The target is a BRCT domain-containing protein: MIVGVQGTSSFDDYKVFLRAMGVALSGMPENDEYFYIYSAGPAKVNAMVMEFVNVSEKGMKSRGKKIKMYKVAPSWIAENFSEINYFAFLSKPSESNSKLVSEAQLNNVEVGIFKY

The starting design is a 76-residue minibinder: SPSRRVRDYGEEVTPETIIDLARAIKRLAKFVHPDEIKDPKKNPELFRAAQKLAADALFGAGSEPARKIMDYLDSQ

This is the structural model for those sequences.
């Protein structure tokens, strides 16, 4: 399963980030061998993805699955929606959605918007 | 044709989000606390405890959202 993630510069809530990862995981087929997260930042969101990979790696491995993070530019997400199974956008409630949200919809990618 | 889905996940657990969030908590319990849960069917009490830890981690211990999700999971 390939997951795209983007947050706003003000987003800083790890619990809300974990909700996004949980919903993404709920969409992974049981026989899938990998869970790869392409994070478009910013730096705080990249750090949250790295922590999630670190805490989940043992459980994934015990079930024959691989979890990895890839840091990407937002333009990489925009150019590669055909490879992405789920896109998670993370923001505070008052913030506008990234244009990647509407672009994901136009490319038939399932989207979750997570606010605190 | 496949339907496009965009879903908003705020602080409240709603009828539109509860199934997704319950499923999310089951997957987090499975993959985030791996050392103690190898087979949920063999250790259902341990798996439920991991689900509660995940719900509390996501929404806060004693919170209404965490309680709603655990009530839903217990009813299944």
């Amino acid at each position: 399963m390939i997951v795209g993630v983007q947050g706003t510069s003000s987003f800083d809530d790890y619990k809300v980030f974990l909700r996004a990862m949980g919903v993404a995981l709920s969409g992974m087929p049981e026989n899938d061998e990998y869970f790869y997260i392409y994070s478009a930042g910013p730096a705080k969101v990249n750090a949250m993805v790295m922590e999630f990979v670190n805490v989940s790696e043992k459980g994934m491995k015990s079930r024959g699955k691989k979890i990895k993070m890839y840091k990407v530019a937002p333009s990489w997400i925009a150019e590669n929606f055909s490879e992405i199974n789920y896109f998670a956008f993370l923001s505070k409630p008052s913030e506008s959605n990234s244009k990647l949200v509407s672009e994901a919809q136009l490319n038939n990618v399932e989207v979750g918007i997570f606010k605190y | 044709s496949p339907s496009r889905r965009v879903r908003d996940y705020g602080e409240e657990v709603t009828p539109e989000t509860i199934i997704d969030l319950a499923r999310a908590i089951k997957r987090l319990a499975k993959f985030v606390h791996p050392d103690e849960i190898k087979d949920p069917k063999k250790n259902p009490e341990l798996f439920r405890a991991a689900q509660k830890l995940a719900a509390d981690a996501l929404f806060g211990a004693g919170s209404e959202p965490a309680r709603k999700i655990m009530d839903y999971l217990d009813s299944q």

The site has two parts. A short binder strand pairs with the target strand running from V111 to K115, while two binder helices and nearby loops cover a helical face that includes the target's L18, R19, G22, F52 and R63. Nothing here is measured: both the structures and the binding outcomes are computed predictions.

Each step makes one replacement in the baseline, meaning the best binder so far.

The predicted binding outcome for L28→A, compared with the starting design, is a large loss. L28, on the binder's first helix, rests against target G22 and F52, whereas the alanine variant cannot be placed reliably on the target. Glycine leaves a hollow in a helix surface, and alanine is probably too short to fill it.

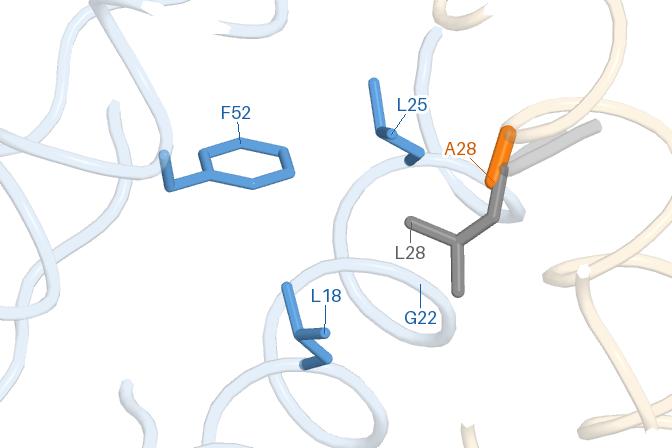
L28→A with target L18, G22, L25 and F52, showing the old side chain in gray, the new one in orange and the target's residues in blue. Only one of the repeated predictions is pictured each time, with dashes for its possible hydrogen bonds; some don't hold up in repeat predictions, and the text doesn't count them.

After D8→L, predicted binding is sharply reduced. D8 sits on the binder's strand against target I113. Leucine might seem a natural neighbor for isoleucine, but no trustworthy complex emerges, and the old contact does not explain why.

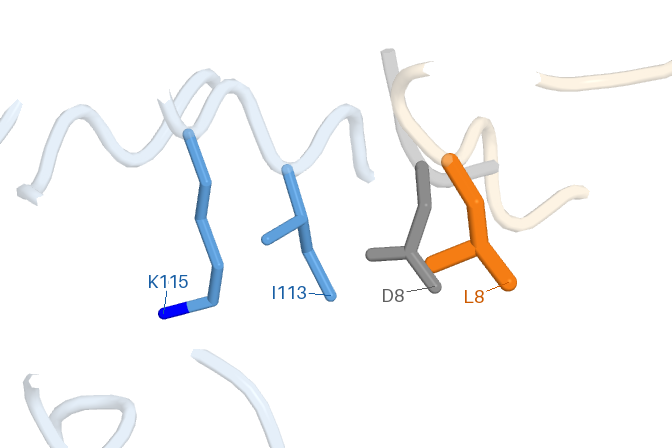
D8→L beside target I113 and K115.

Consider D8→E. Relative to the baseline, predicted affinity is raised. Glutamate keeps the contact with target I113 and also reaches K115, plausibly because its extra carbon carries the negative charge closer to that lysine. Nearby, the backbone of binder G10 gains a hydrogen bond to target Y116. E8 joins the baseline.

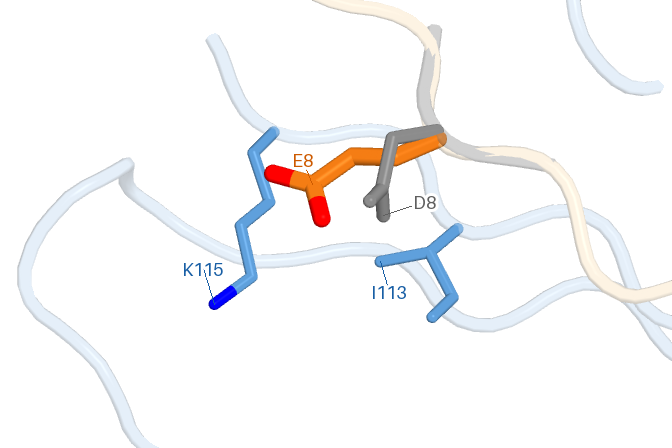
D8→E beside target I113 and K115.

Applied to this baseline, R4→P is predicted to be binding-neutral. The arginine, in the loop before the binder's strand, lies against target N108 and V109. Proline keeps only the N108 contact, which suggests that the long charged side chain adds little. R4 stays.

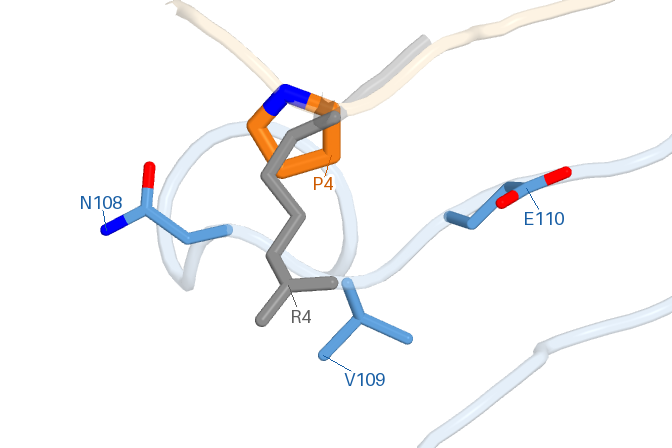
R4→P with target N108, V109 and E110.

Grafting Y9→L onto the baseline greatly loosens its modelled grip. Binder Y9 forms backbone hydrogen bonds with target I113 and K115 while its ring meets V23, F114 and Y116, linking both parts of the site. The leucine variant finds no convincing placement. Leucine has the same backbone groups, so the missing tyrosine side chain is the likely cause.

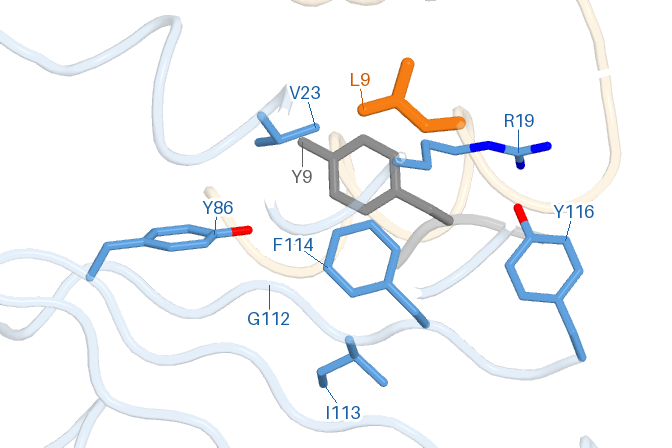
Y9→L among target residues including V23, I113, F114 and Y116.

Predicted affinity for the L28→T variant goes down. Where leucine sits against target G22 and F52, threonine only grazes G22 and L25, and binder R5 loses its salt bridge to target E110. A short, partly polar side chain seems a poor match for this nonpolar patch.

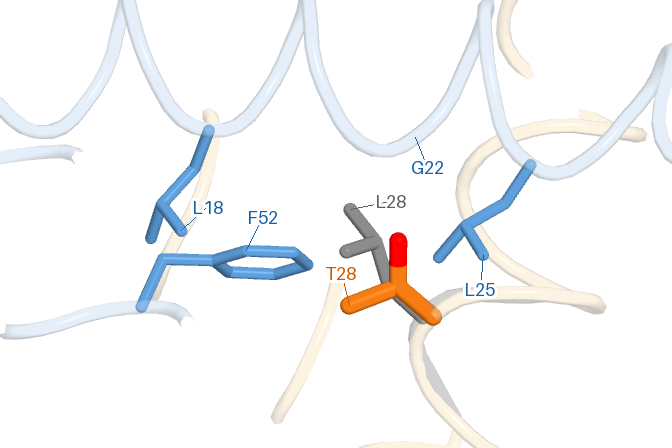
L28→T with target L18, G22, L25 and F52.

For F59→R, the computed outcome against the baseline is a large loss. F59, on the binder's second helix, lies against target R19. The new arginine holds no lasting contact, and neighboring binder L58 lets go of target L18 and R19. Repulsion between the two arginines may be pushing this region away.

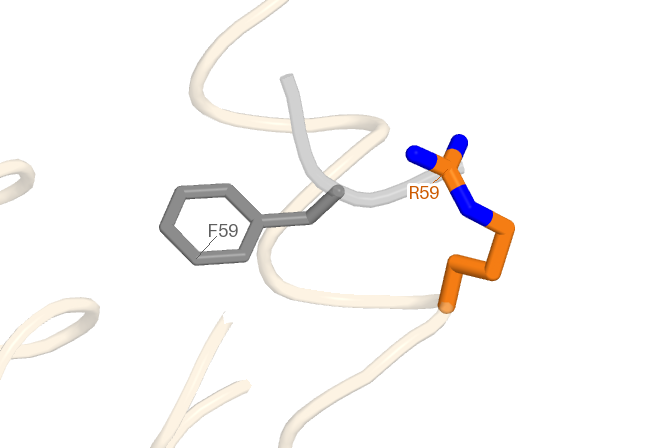
F59→R, with the old binder overlaid on the new pose and no target residue near enough to draw.

Binding after Y9→W is much reduced, according to the prediction. Tryptophan still meets target V23 and F114 and trades Y116 for G112, but the backbone hydrogen bond to K115 disappears. So does the salt bridge from binder R5 to target E110. The larger ring may fit only by disturbing the strand pairing.

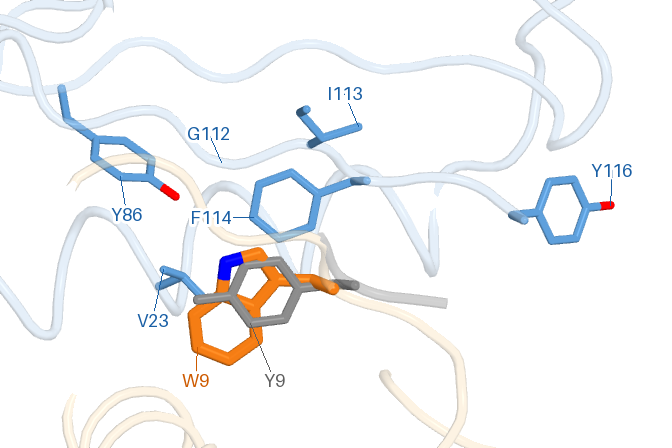
Y9→W among target residues including V23, G112, I113 and F114.

Take R23→Q, on the first helix. Expected affinity is neither raised nor lowered. Both side chains merely brush target S26, so there is probably little to lose here. Some contacts shift elsewhere without clear net effect, and the baseline keeps R23.

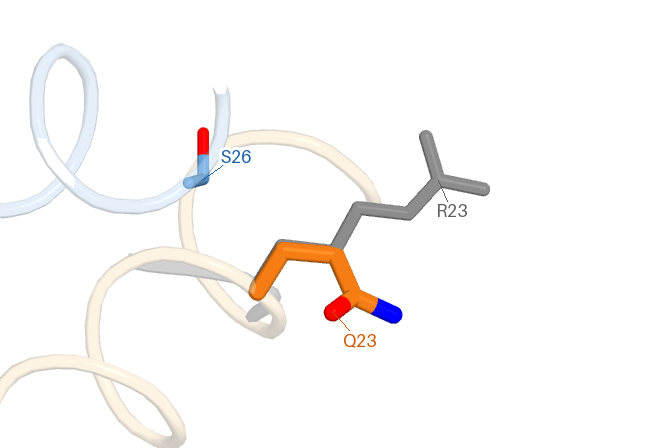
R23→Q next to target S26.

Introduced into the baseline, L28→K strongly disfavors predicted binding. No dependable bound arrangement appears for this variant. Taking leucine's place against target G22 and F52 would put a charge in nonpolar surroundings, which is likely to be costly.

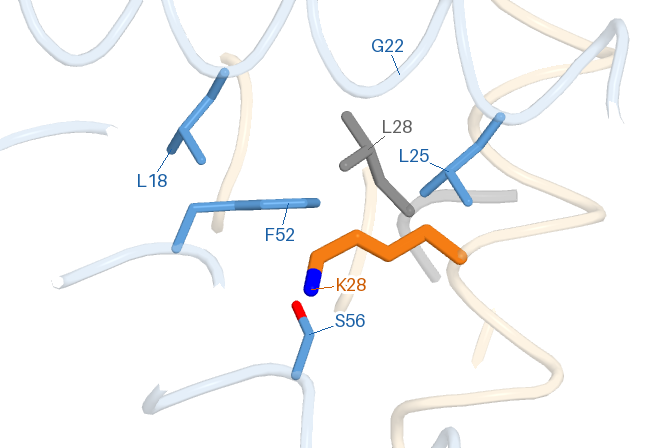
L28→K with target L18, G22, L25, F52 and S56.

Putting F31→D into the baseline severely weakens its predicted hold. F31, on the first helix, nestles among target L25, M28, M60, R63 and K65, while the aspartate variant's position is left uncertain. Although two of those neighbors are positive, the pocket seems to need a broad hydrophobic surface that a small acid cannot supply.

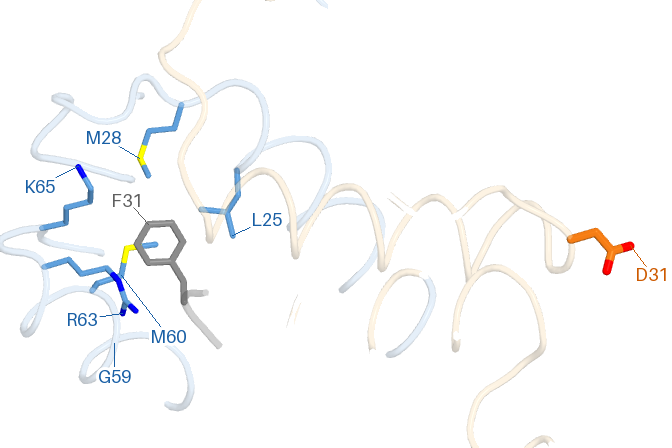
F31→D overlaid on the earlier design's pose, with target L25, M28, G59, M60, R63 and K65.

Predicted affinity for L28→Q drops steeply. Glutamine is close to leucine in size, yet it only skims target L18, G22 and F52, and binder F31 loses touch with target L25. Together with alanine, threonine and lysine, this suggests that position 28 needs both bulk and nonpolar character.

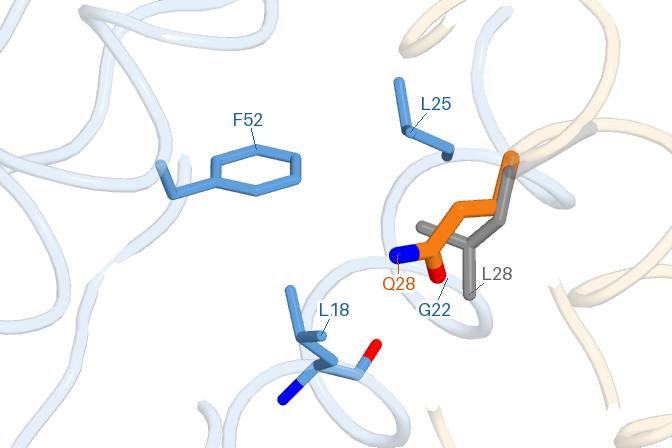
L28→Q with target L18, G22, L25 and F52.

The modelled outcome for L58→V, set against the baseline, is a wash. At this second-helix position, valine preserves the contacts with target L18 and R19, including the hydrogen bond from the binder's backbone to R19. A smaller hydrophobic residue apparently suffices, but L58 is retained.

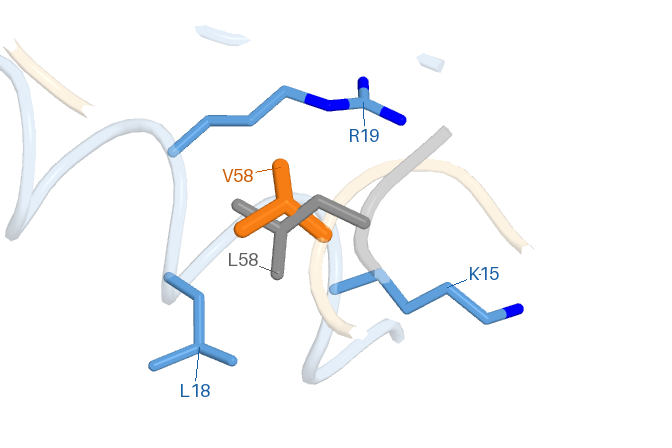
L58→V with target K15, L18 and R19.

After S3→N, computed binding is essentially unchanged. In the binder's opening loop, serine has a glancing contact with target E110, and asparagine has an equally faint one with Q105. The salt bridge from binder R5 to target E110 vanishes here too, so its loss alone is unlikely to explain the earlier declines. S3 stays.

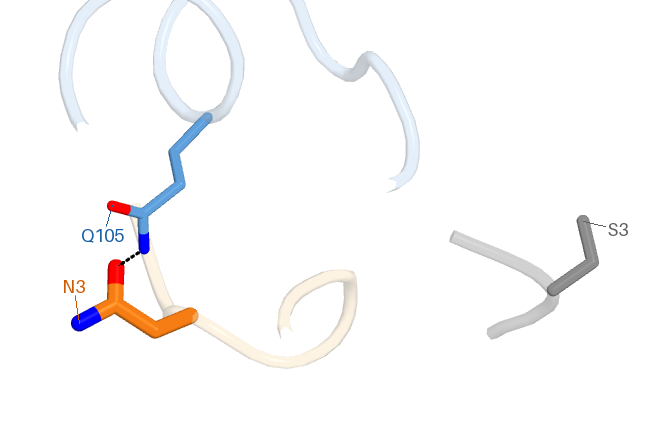
S3→N near target Q105, with the old binder overlaid on the new pose.

Now consider V32→Y, in the loop after the first helix. Predicted affinity rises above the baseline's. Valine touches only target F52, whereas tyrosine spreads across L18, F52 and V55 and forms a hydrogen bond with target Y14. Its ring and hydroxyl appear well suited to a hydrophobic patch with a polar partner at the edge. Y32 is carried forward.

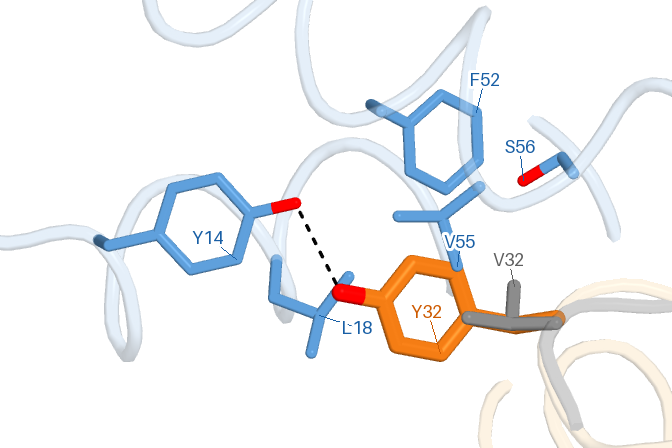
V32→Y with target Y14, L18, F52, V55 and S56.

Applied to the updated baseline, K30→L favors binding in the prediction. The lysine, on the first helix, makes a salt bridge with target E30 and meets target R63 through packing and a backbone hydrogen bond. Leucine keeps only the packing, so the contacts do not readily explain the gain. Removing a positive charge beside R63 may help, as may leucine's liking for helices. L30 enters the baseline.

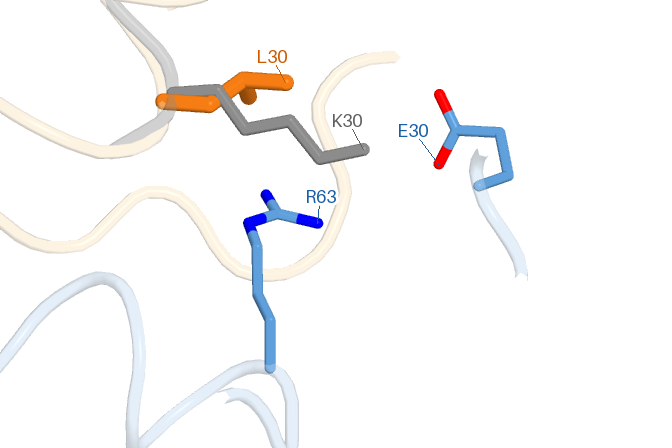
K30→L with target E30 and R63.

Grafting A24→I onto that design loosens its predicted grip considerably. Both residues sit against target G22 and V23, but with isoleucine, binder L28 loses target F52 and binder E11 loses its salt bridge to target R19. The branched side chain probably wedges the first helix away from a surface that alanine lets it approach closely.

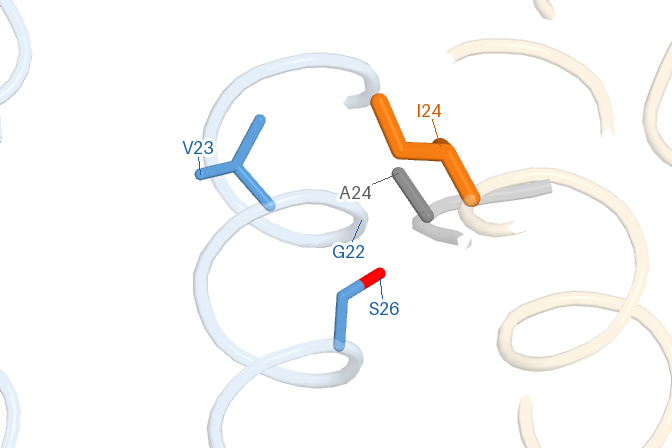
A24→I facing target G22, V23 and S26.

Predicted affinity for the P2→Q variant stays about the same. Neither residue makes a persistent contact with the target from this spot near the start of the binder chain, and P2 remains.

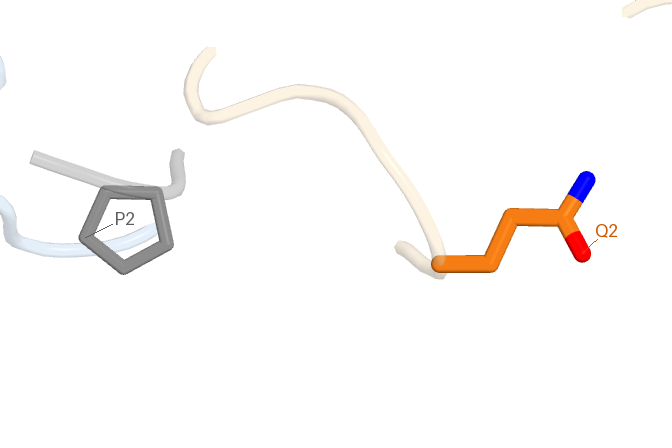
P2→Q, with the old binder overlaid on the new pose and no target residue within drawing range.

For R4→D, the expected outcome relative to the baseline is a draw. Arginine here forms a hydrogen bond with the backbone of target Q105 and leans on N108, while aspartate holds on to neither. As with proline, the contacts of this loop position look dispensable. R4 is kept.

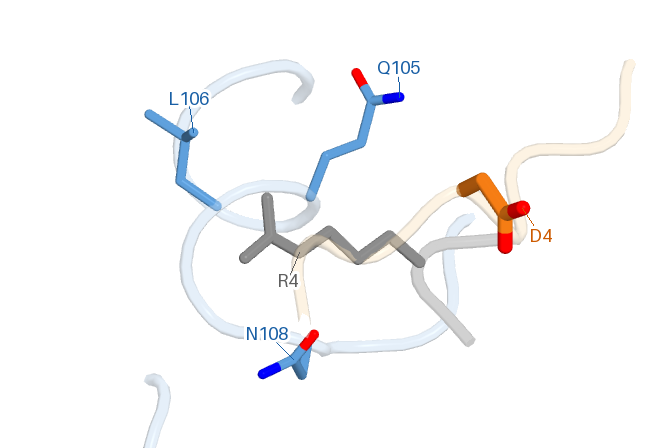
R4→D near target Q105, L106 and N108.

The best design overall carries D8→E, V32→Y and K30→L, and is predicted to bind far better than the start: SPSRRVREYGEEVTPETIIDLARAIKRLALFYHPDEIKDPKKNPELFRAAQKLAADALFGAGSEPARKIMDYLDSQ

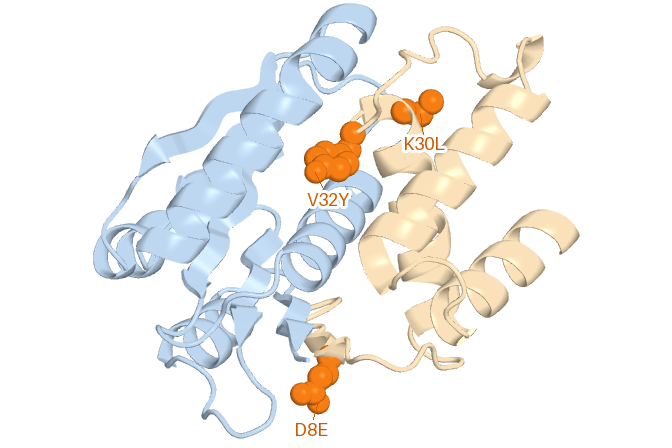
The final complex, with the target in pale blue, the binder in pale orange and the side chains that differ from the start as orange spheres.

For this target, the predictions favor a paired strand alongside a closely fitted hydrophobic helix. On the binder's strand, they prefer glutamate at position 8, which forms a salt bridge with target K115 in the final design, and tyrosine at 9. On the first helix, they favor a small alanine at 24, leucine at 28 over target G22 and F52, leucine rather than lysine at 30, and phenylalanine at 31 in the pocket lined by target M28 and M60. Tyrosine at 32 extends that surface toward target Y14. On the second helix, leucine or valine at 58 and phenylalanine at 59 suit the area around target R19.

The same predictions argue against small or polar residues at binder position 28, extra bulk at 24, aspartate at 31, arginine at 59, leucine at 8, and leucine or tryptophan at 9. Binder positions 2, 3, 4 and 23 tolerate the replacements tried, making them the likeliest places to vary the sequence at little cost to predicted binding.